# Mutating a minibinder against a TerB family protein

The target was a TerB family tellurite resistance protein from a Saprospiraceae bacterium.

Target sequence: MSNVFRSIKDSEYQQILDAVPLIAILIGAADDHFDPVEKEWAKKIVHIRTFAHDIDLKPIYQDLEPEFEKRLNALWKELPKTSAERNKNISSRLSGLNVIFPKLHPRIASGIYEGLLDYAEQIAKASGGFMRMLSVSQEENEWIGLPMLDPVFFEDEEE

Starting binder: GMTVEEQLMRAFDKVAELSEEEQFQRVLAAYLASLGGEPTEEDRRRARKLVSDVLLAWQRREARKAGR

Predicted complex (target, then binder):
């Protein structure tokens, strides 16, 4: 855990970590099915972020990666089975970040917020069969924009 | 001429046999060297973002070429 997270509790840091597999499910799963190919892409993006993400933020993914698959599977098992109820549950859980982000330096919070938006987009692009599923190219999936999160802007510091 | 993204895709093709982390570091280093002069911190952040995005796109393309 990086020093930039000393302003929040361990449980709040875990909520940031959990946001990633929750988004993978929100965007990548359909009804009662989460395709193994989609799970593998969810893992691949996390793995790449351990070394390729923003230098100040990649420690999040380095902490997450060793437990990611276990956590993803556990969340999938405990979440509601219909997409409507599941997405509502995930949205409620993710909205908890709106209380957490203000406790972080604005640059860090903004970076996490943008990284989660990008993760949702990468899951959507990597979803298996997106070329064969016309609905992906024509579907307006409003969850990709993560509407339950308050936008986090970074402004220059006075220093 | 080739776009920067197309040039980076070709760079990843040249290092395809390395581990993903080595691929990233090699292509990032080559890209930064190509900018001329000393990269600023902003140059480094933008380069990292660009090279990581291209790596993900390259991985998706390689998966499609394998028919998987």
């Amino acid at each position: 855990m990086s020093n930039v997270f000393r302003s929040i509790k361990d449980s709040e840091y875990q909520q940031i970590l959990d946001a990633v597999p929750l988004i993978a499910i929100l965007i990548g799963a359909a009804d009662d099915h989460f395709d193994p190919v989609e799970k593998e892409w969810a893992k691949k993006i996390v793995h790449i972020r351990t070394f390729a993400h923003d230098i100040d933020l990649k420690p999040i993914y380095q902490d997450l990666e060793p437990e990611f698959e276990k956590r993803l599977n556990a969340l999938w098992k405990e979440l509601p089975k219909t997409s409507a109820e599941r997405n509502k549950n995930i949205s409620s859980r993710l909205s908890g970040l709106n209380v957490i982000f203000p406790k972080l330096h604005p640059r860090i919070a903004s970076g996490i917020y943008e990284g989660l938006l990008d993760y949702a987009e990468q899951i959507a692009k990597a979803s298996g069969g997106f070329m064969r599923m016309l609905s992906v190219s024509q579907e307006e999936n409003e969850w990709i924009g993560l509407p339950m999160l308050d936008p986090v802007f970074f402004e220059d510091e006075e220093e | 001429g080739m776009t920067v993204e197309e040039q980076l895709m070709r760079a990843f093709d040249k290092v395809a046999e390395l581990s993903e982390e080595e691929q990233f570091q090699r292509v990032l280093a080559a890209y930064l060297a190509s900018l001329g002069g000393e990269p600023t911190e902003e140059d480094r952040r933008r380069a990292r973002k660009l090279v990581s995005d291209v790596l993900l796109a390259w991985q998706r393309r390689e998966a499609r070429k394998a028919g998987r």

All structures and binding outcomes here were predicted by modeling, and none was measured.

## Binder helix 3 and the target's hydrophobic face

The first candidate, R48K/A63H, scored below the starting design. Binder R48 had hydrogen-bonded to the backbone of target F51 and rested against target A52, whereas lysine only grazed target H53 and I55. Binder A63 had brushed target W41, and histidine found no lasting partner. Either mutation could have caused the drop.

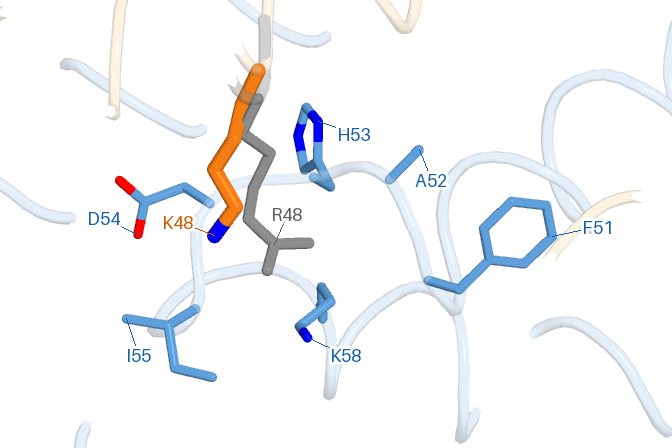
R48K near target F51, A52 and H53, with the old side chain gray, the new one orange and target residues blue. Here and below, any dashes link polar atoms that lie close in one sampled model; only those that persist from model to model count as bonds in the text.

With L56A, predicted affinity was far lower than at the start. Binder L56 had lain against target I45, I48 and Q122, and without it the binder could not be placed reliably. Alanine was probably too short to cover the two isoleucines.

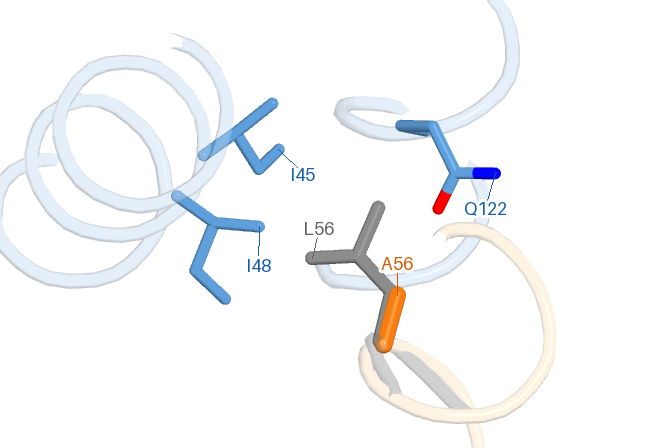
L56A, overlaid on the earlier design's pose, beside target I45, I48 and Q122.

R48L scored about level with the starting design and was not kept. Leucine leaned on target H53, giving up the arginine's backbone hydrogen bond but also removing a positive charge near target K58. These effects may have canceled out, and the hydrogen bond did not appear essential.

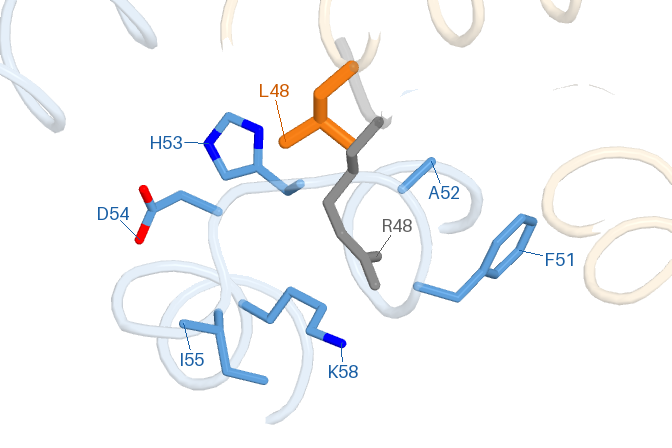
R48L with target F51, A52, H53 and K58.

D53E lowered predicted affinity. Binder D53 sat near another acid, target D118, and glutamate preserved that pairing, while binder Q59 gained a contact with target K44. The longer side chain may have worsened the repulsion, but the contacts gave no clear explanation.

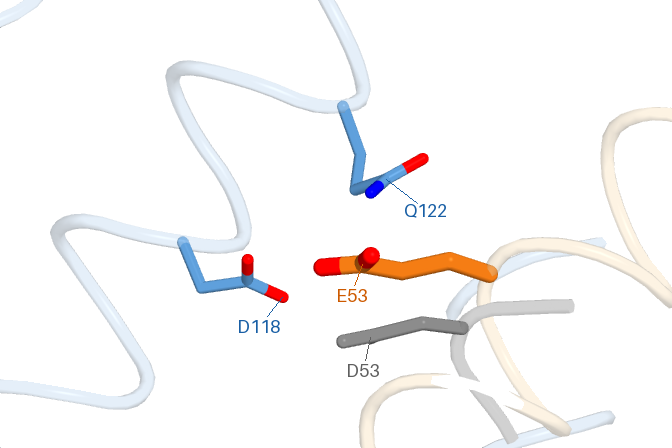
D53E beside target D118 and Q122.

Candidate S52P/R60W scored below the start. Proline kept the serine's contact with target A52. Tryptophan retained target W41 but exchanged the arginine's contact with target K125 and hydrogen bond to target Q122 for packing against target A126 and M133. Binder R48, L55 and Q59 also lost interactions, although binder L56 reached target W41. Proline may have distorted helix 3, but its effect could not be separated from the tryptophan's.

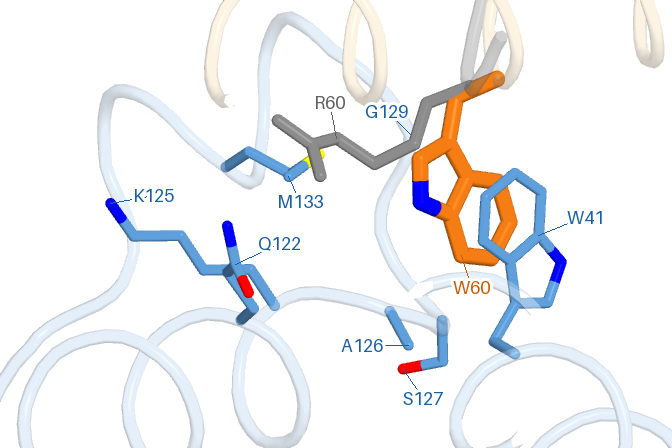
R60W among target W41, Q122, K125, A126 and M133.

## Around target F51

F24Y/L55A scored far below the starting design and gave no dependable binding arrangement. Binder F24, on helix 2, had covered target F51 and A52, while binder L55 met target I48 and F51 from helix 3. Adding a hydroxyl to one side of this nonpolar cluster, trimming the other side, or both may have broken its fit.

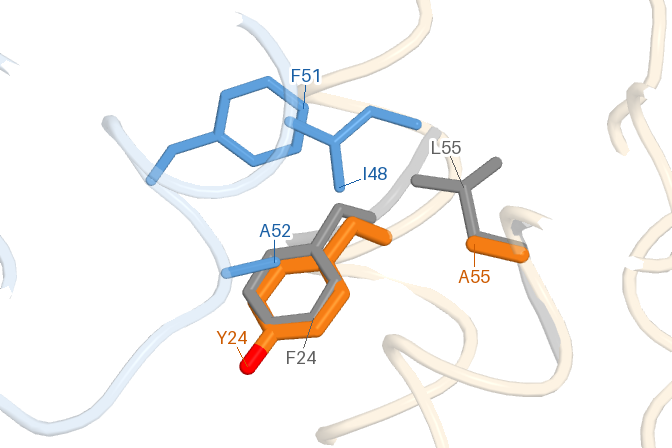
F24Y/L55A with target I48, F51 and A52.

Predicted affinity was lower for E20Y/R60N. Binder E20, on helix 2, had formed a salt bridge with target K44 and a hydrogen bond with target H47, and tyrosine replaced these with packing against target K44 and F51. Binder N60 kept target W41 but lost target Q122 and K125. Both sites thus shed polar interactions, a plausible cost that a new hydrogen bond from binder Q59 to target K44 apparently did not cover.

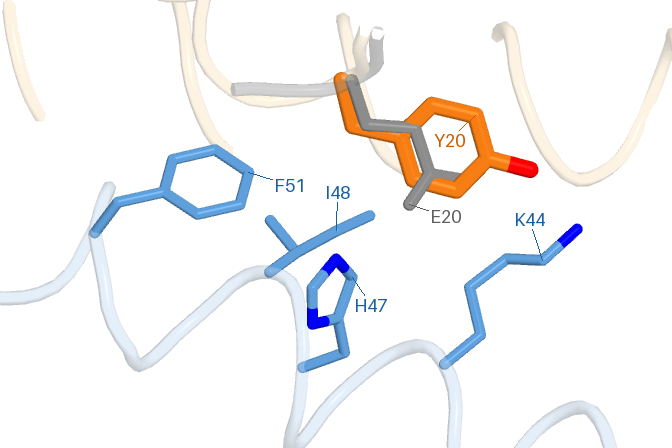
E20Y beside target K44, H47, I48 and F51.

E21Q/R48K had far lower predicted affinity than the start, and its placement on the target was uncertain. Binder E21 had rested against target F51, whose backbone accepted a hydrogen bond from binder R48. R48K had cost less when paired with A63H, which suggested a role for E21Q, although neither mutation was tested alone.

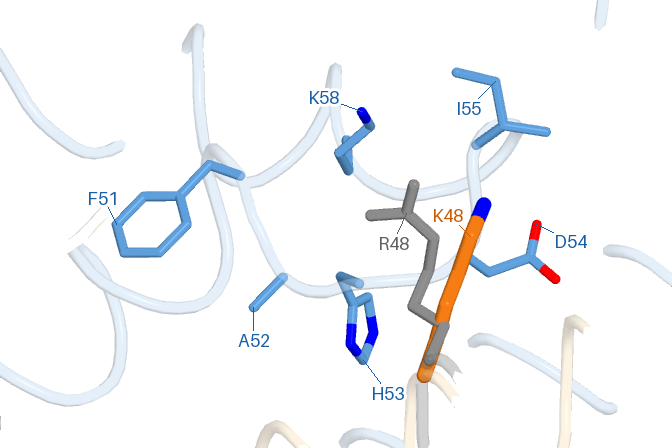
R48K with target F51, A52, H53 and K58.

F24Q/L55E scored far below the starting design, and no convincing complex emerged. The hydrophobic binder residues covering target I48, F51 and A52 had become an amide and an acid. Burying such groups without polar partners is costly, which probably made them a poor match for this patch.

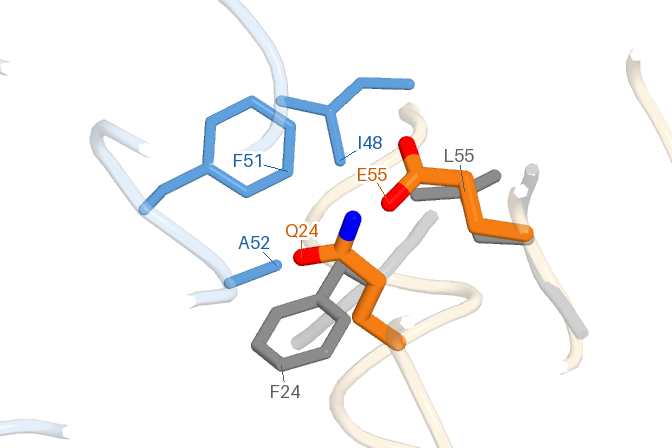
F24Q/L55E, superimposed on the earlier design's pose, with target I48, F51 and A52.

## The ends and middle of binder helix 3

E42D/G67R scored above the start and became the best design so far. Neither original residue, at opposite ends of helix 3, had made a lasting target contact. Binder D42 now lay near the like-charged target D156, binder R67 brushed target V37, and binder L56 added packing against target W41. A subtle shift of the helix may have helped, but the mutated residues' own contacts did not explain the gain. Both mutations were carried forward.

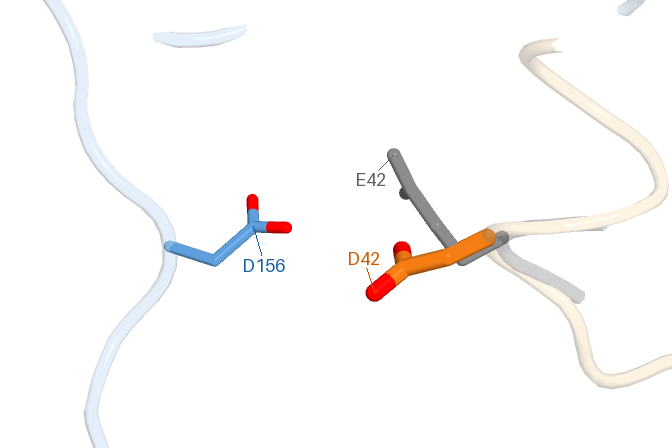
E42D with target D156.

Adding R48E/L56I made predicted affinity far lower. In the best design so far, binder R48 hydrogen-bonded to the backbone of target F51 and H53 and lay against target A52, whereas glutamate only skimmed target H53 and D54. Binder I56 held on to target I45, I48 and Q122 but lost target W41. An acid beside target D54, or isoleucine's different branching, could each have contributed.

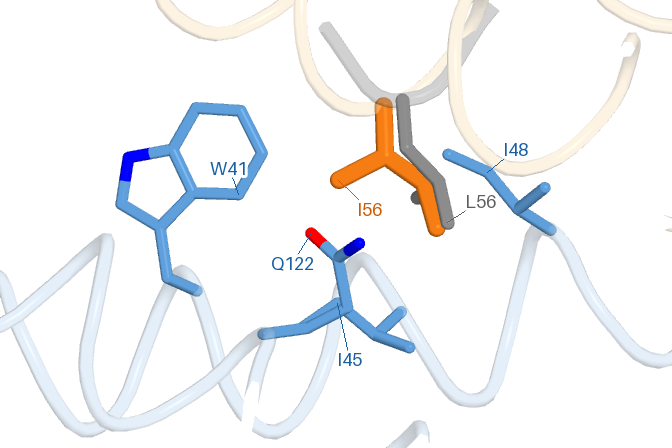
L56I among target W41, I45, I48 and Q122.

S52N alone scored far below the best design so far and left the binding geometry unresolved. Binder S52 had made only light contact with target A52. The size of the loss suggested that this spot had little room for asparagine's larger amide, or no partner for it.

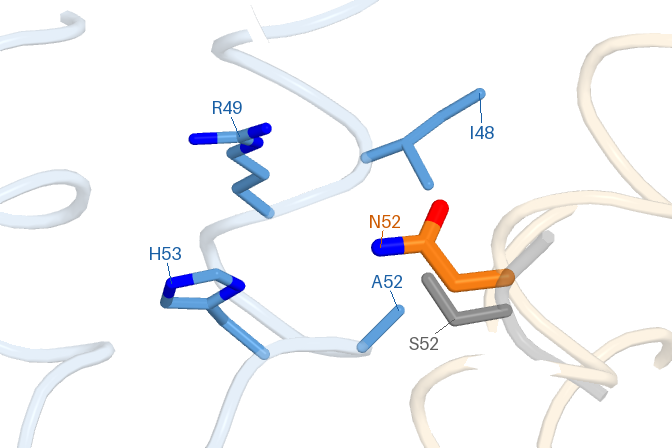
S52N near target I48, R49, A52 and H53.

## The hydrophobic center

For F24I/L56Y, predicted affinity was far lower, and the binder could not be positioned with confidence. Isoleucine removed the aromatic ring facing target F51 and A52. Tyrosine put a bulky ring where leucine had fitted among target W41, I45, I48 and Q122. Either change in shape might have disrupted the interface.

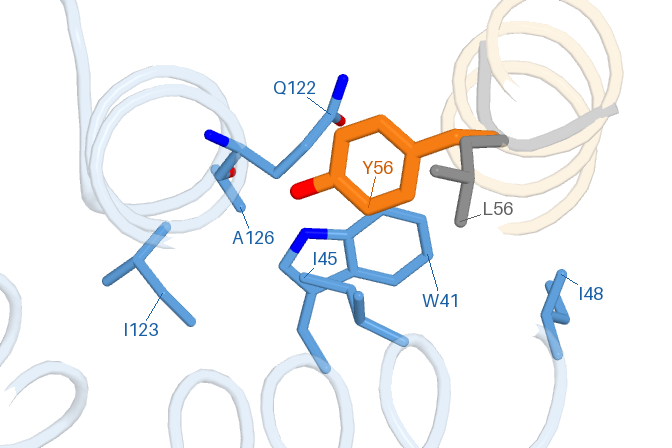
L56Y, overlaid on the earlier design's pose, with target W41, I45, I48 and Q122.

The single mutation F24V scored far below the best design so far, with no reliable bound model. This isolated the importance of binder F24. Valine is also hydrophobic, so the ring's reach and flat surface were probably what suited target F51 and A52.

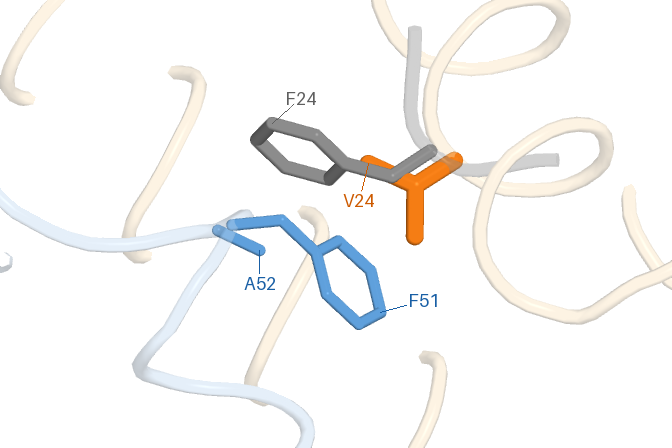
F24V facing target F51 and A52.

E21R/F24L gave far lower predicted affinity and no well-defined placement. Both original binder residues had touched target F51. Losing the ring was consistent with the F24V result, although the charge reversal at binder position 21 may also have mattered.

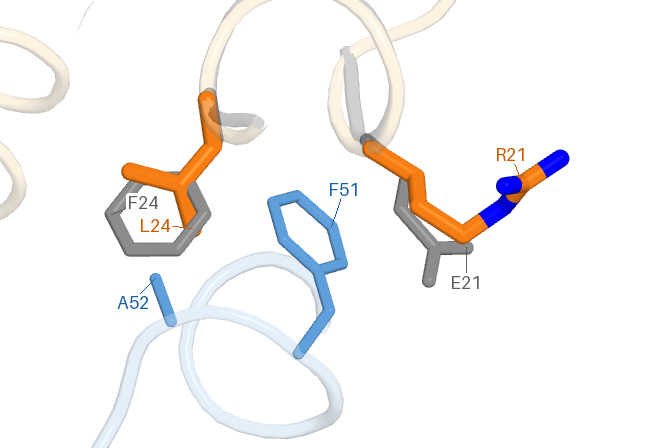
E21R/F24L, superimposed on the earlier design's pose, beside target F51 and A52.

## Along the target helix from W41 to F51

With E20D, predicted affinity was higher, and the mutation joined the best design so far. Aspartate kept the salt bridge to target K44 and lay against target H47 and F51, giving up the glutamate's hydrogen bond to target H47. Binder R67 also settled against target V37. The shorter acid may have allowed a closer fit while preserving the charge pair.

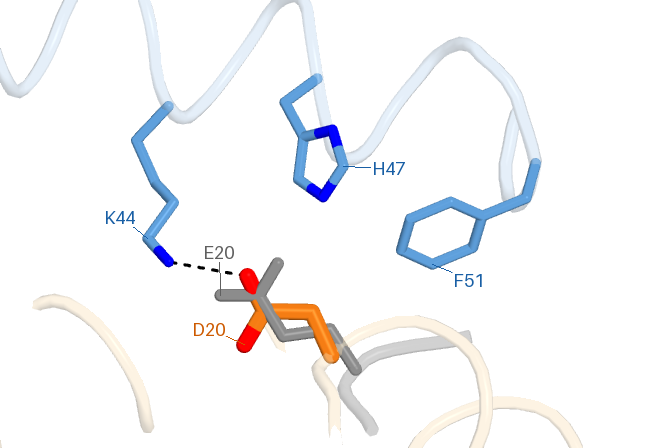
E20D with target K44, H47 and F51.

S52T/Q59L scored above that design, and both mutations were kept. Threonine met target A52 as serine had, and leucine took over the glutamine's contacts with target W41, K44 and I48. Binder D20 gained contact with target I48, and binder K49 regained a salt bridge to target D118 seen at the start. Binder R48 lost its hydrogen bond to target F51 and its proximity to target K58, while binder R67 lost its packing against target V37. More nonpolar surface against the same partners plausibly helped, but neither mutation could be credited alone.

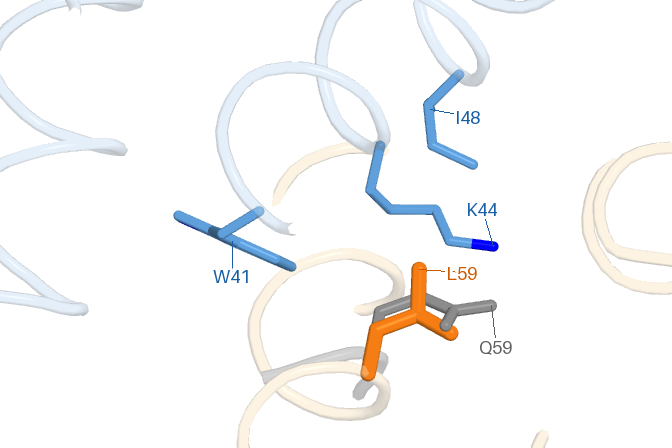
Q59L against target W41, K44 and I48.

D20Y/E21D scored far below the best design so far. Both new residues touched target F51, but binder position 20 lost its salt bridge to target K44 and its contact with target I48. Binder L56 also came away from target W41 and I45, and binder R60 from target A126. The changes on helix 2 therefore seemed to loosen helix 3 as well.

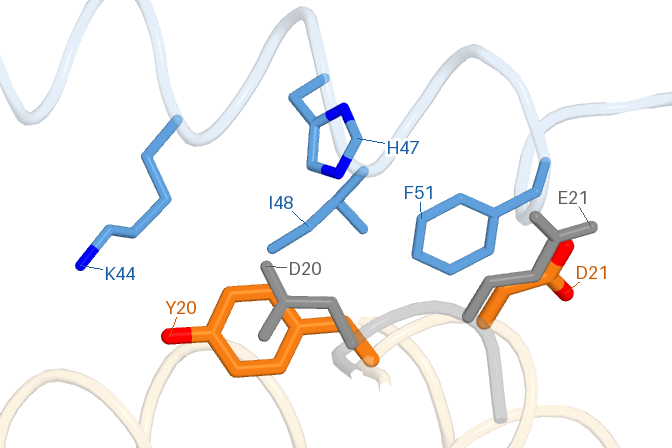
D20Y/E21D with target K44, H47, I48 and F51.

Predicted affinity was lower with E21Y, which was not kept. Tyrosine lay against target F51 just as glutamate had, so the contacts did not account for the loss.

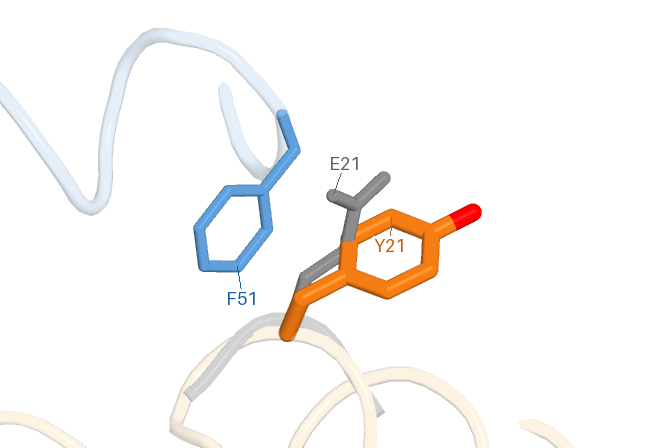
E21Y beside target F51.

## The whole interface

The best design overall carried E20D/E42D/S52T/Q59L/G67R. Its predicted affinity was far higher than the starting design's, and its interface was modeled with confidence.

Final binder: GMTVEEQLMRAFDKVAELSDEEQFQRVLAAYLASLGGEPTEDDRRRARKLVTDVLLAWLRREARKARR

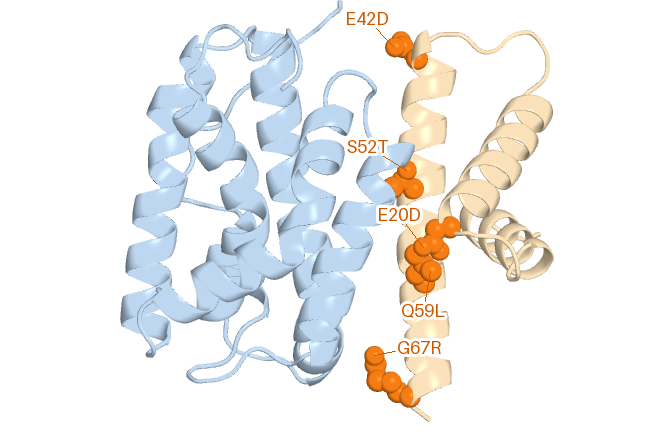
The final complex, with the target pale blue, the binder pale orange and side chains that differ from the start shown as orange spheres.

The predictions favored a closely fitted hydrophobic center, with binder F24 over target F51 and A52, and binder L56 among target W41, I45, I48 and Q122. Single mutations supported both. Leucines at binder positions 55 and 59 and a compact threonine at 52 completed this surface, although the evidence for them came from paired mutations.

Around that center, the predictions favored a short acid at binder position 20 to pair with target K44, and glutamate at binder position 21 beside target F51. The best design also retained binder K49 opposite target D118 and binder R60 hydrogen-bonded to target Q122. Binder position 48 accepted leucine about as well as arginine, while binder D42 and R67 helped as a pair for unclear reasons.

The binder changes to avoid, by these predictions, were shrinking F24 or L56, placing asparagine at 52 or tyrosine at 21, and lengthening the acid at 53. Paired mutations also argued, less directly, against polar groups at 24 and 55, proline within helix 3, and giving up the salt bridge to target K44.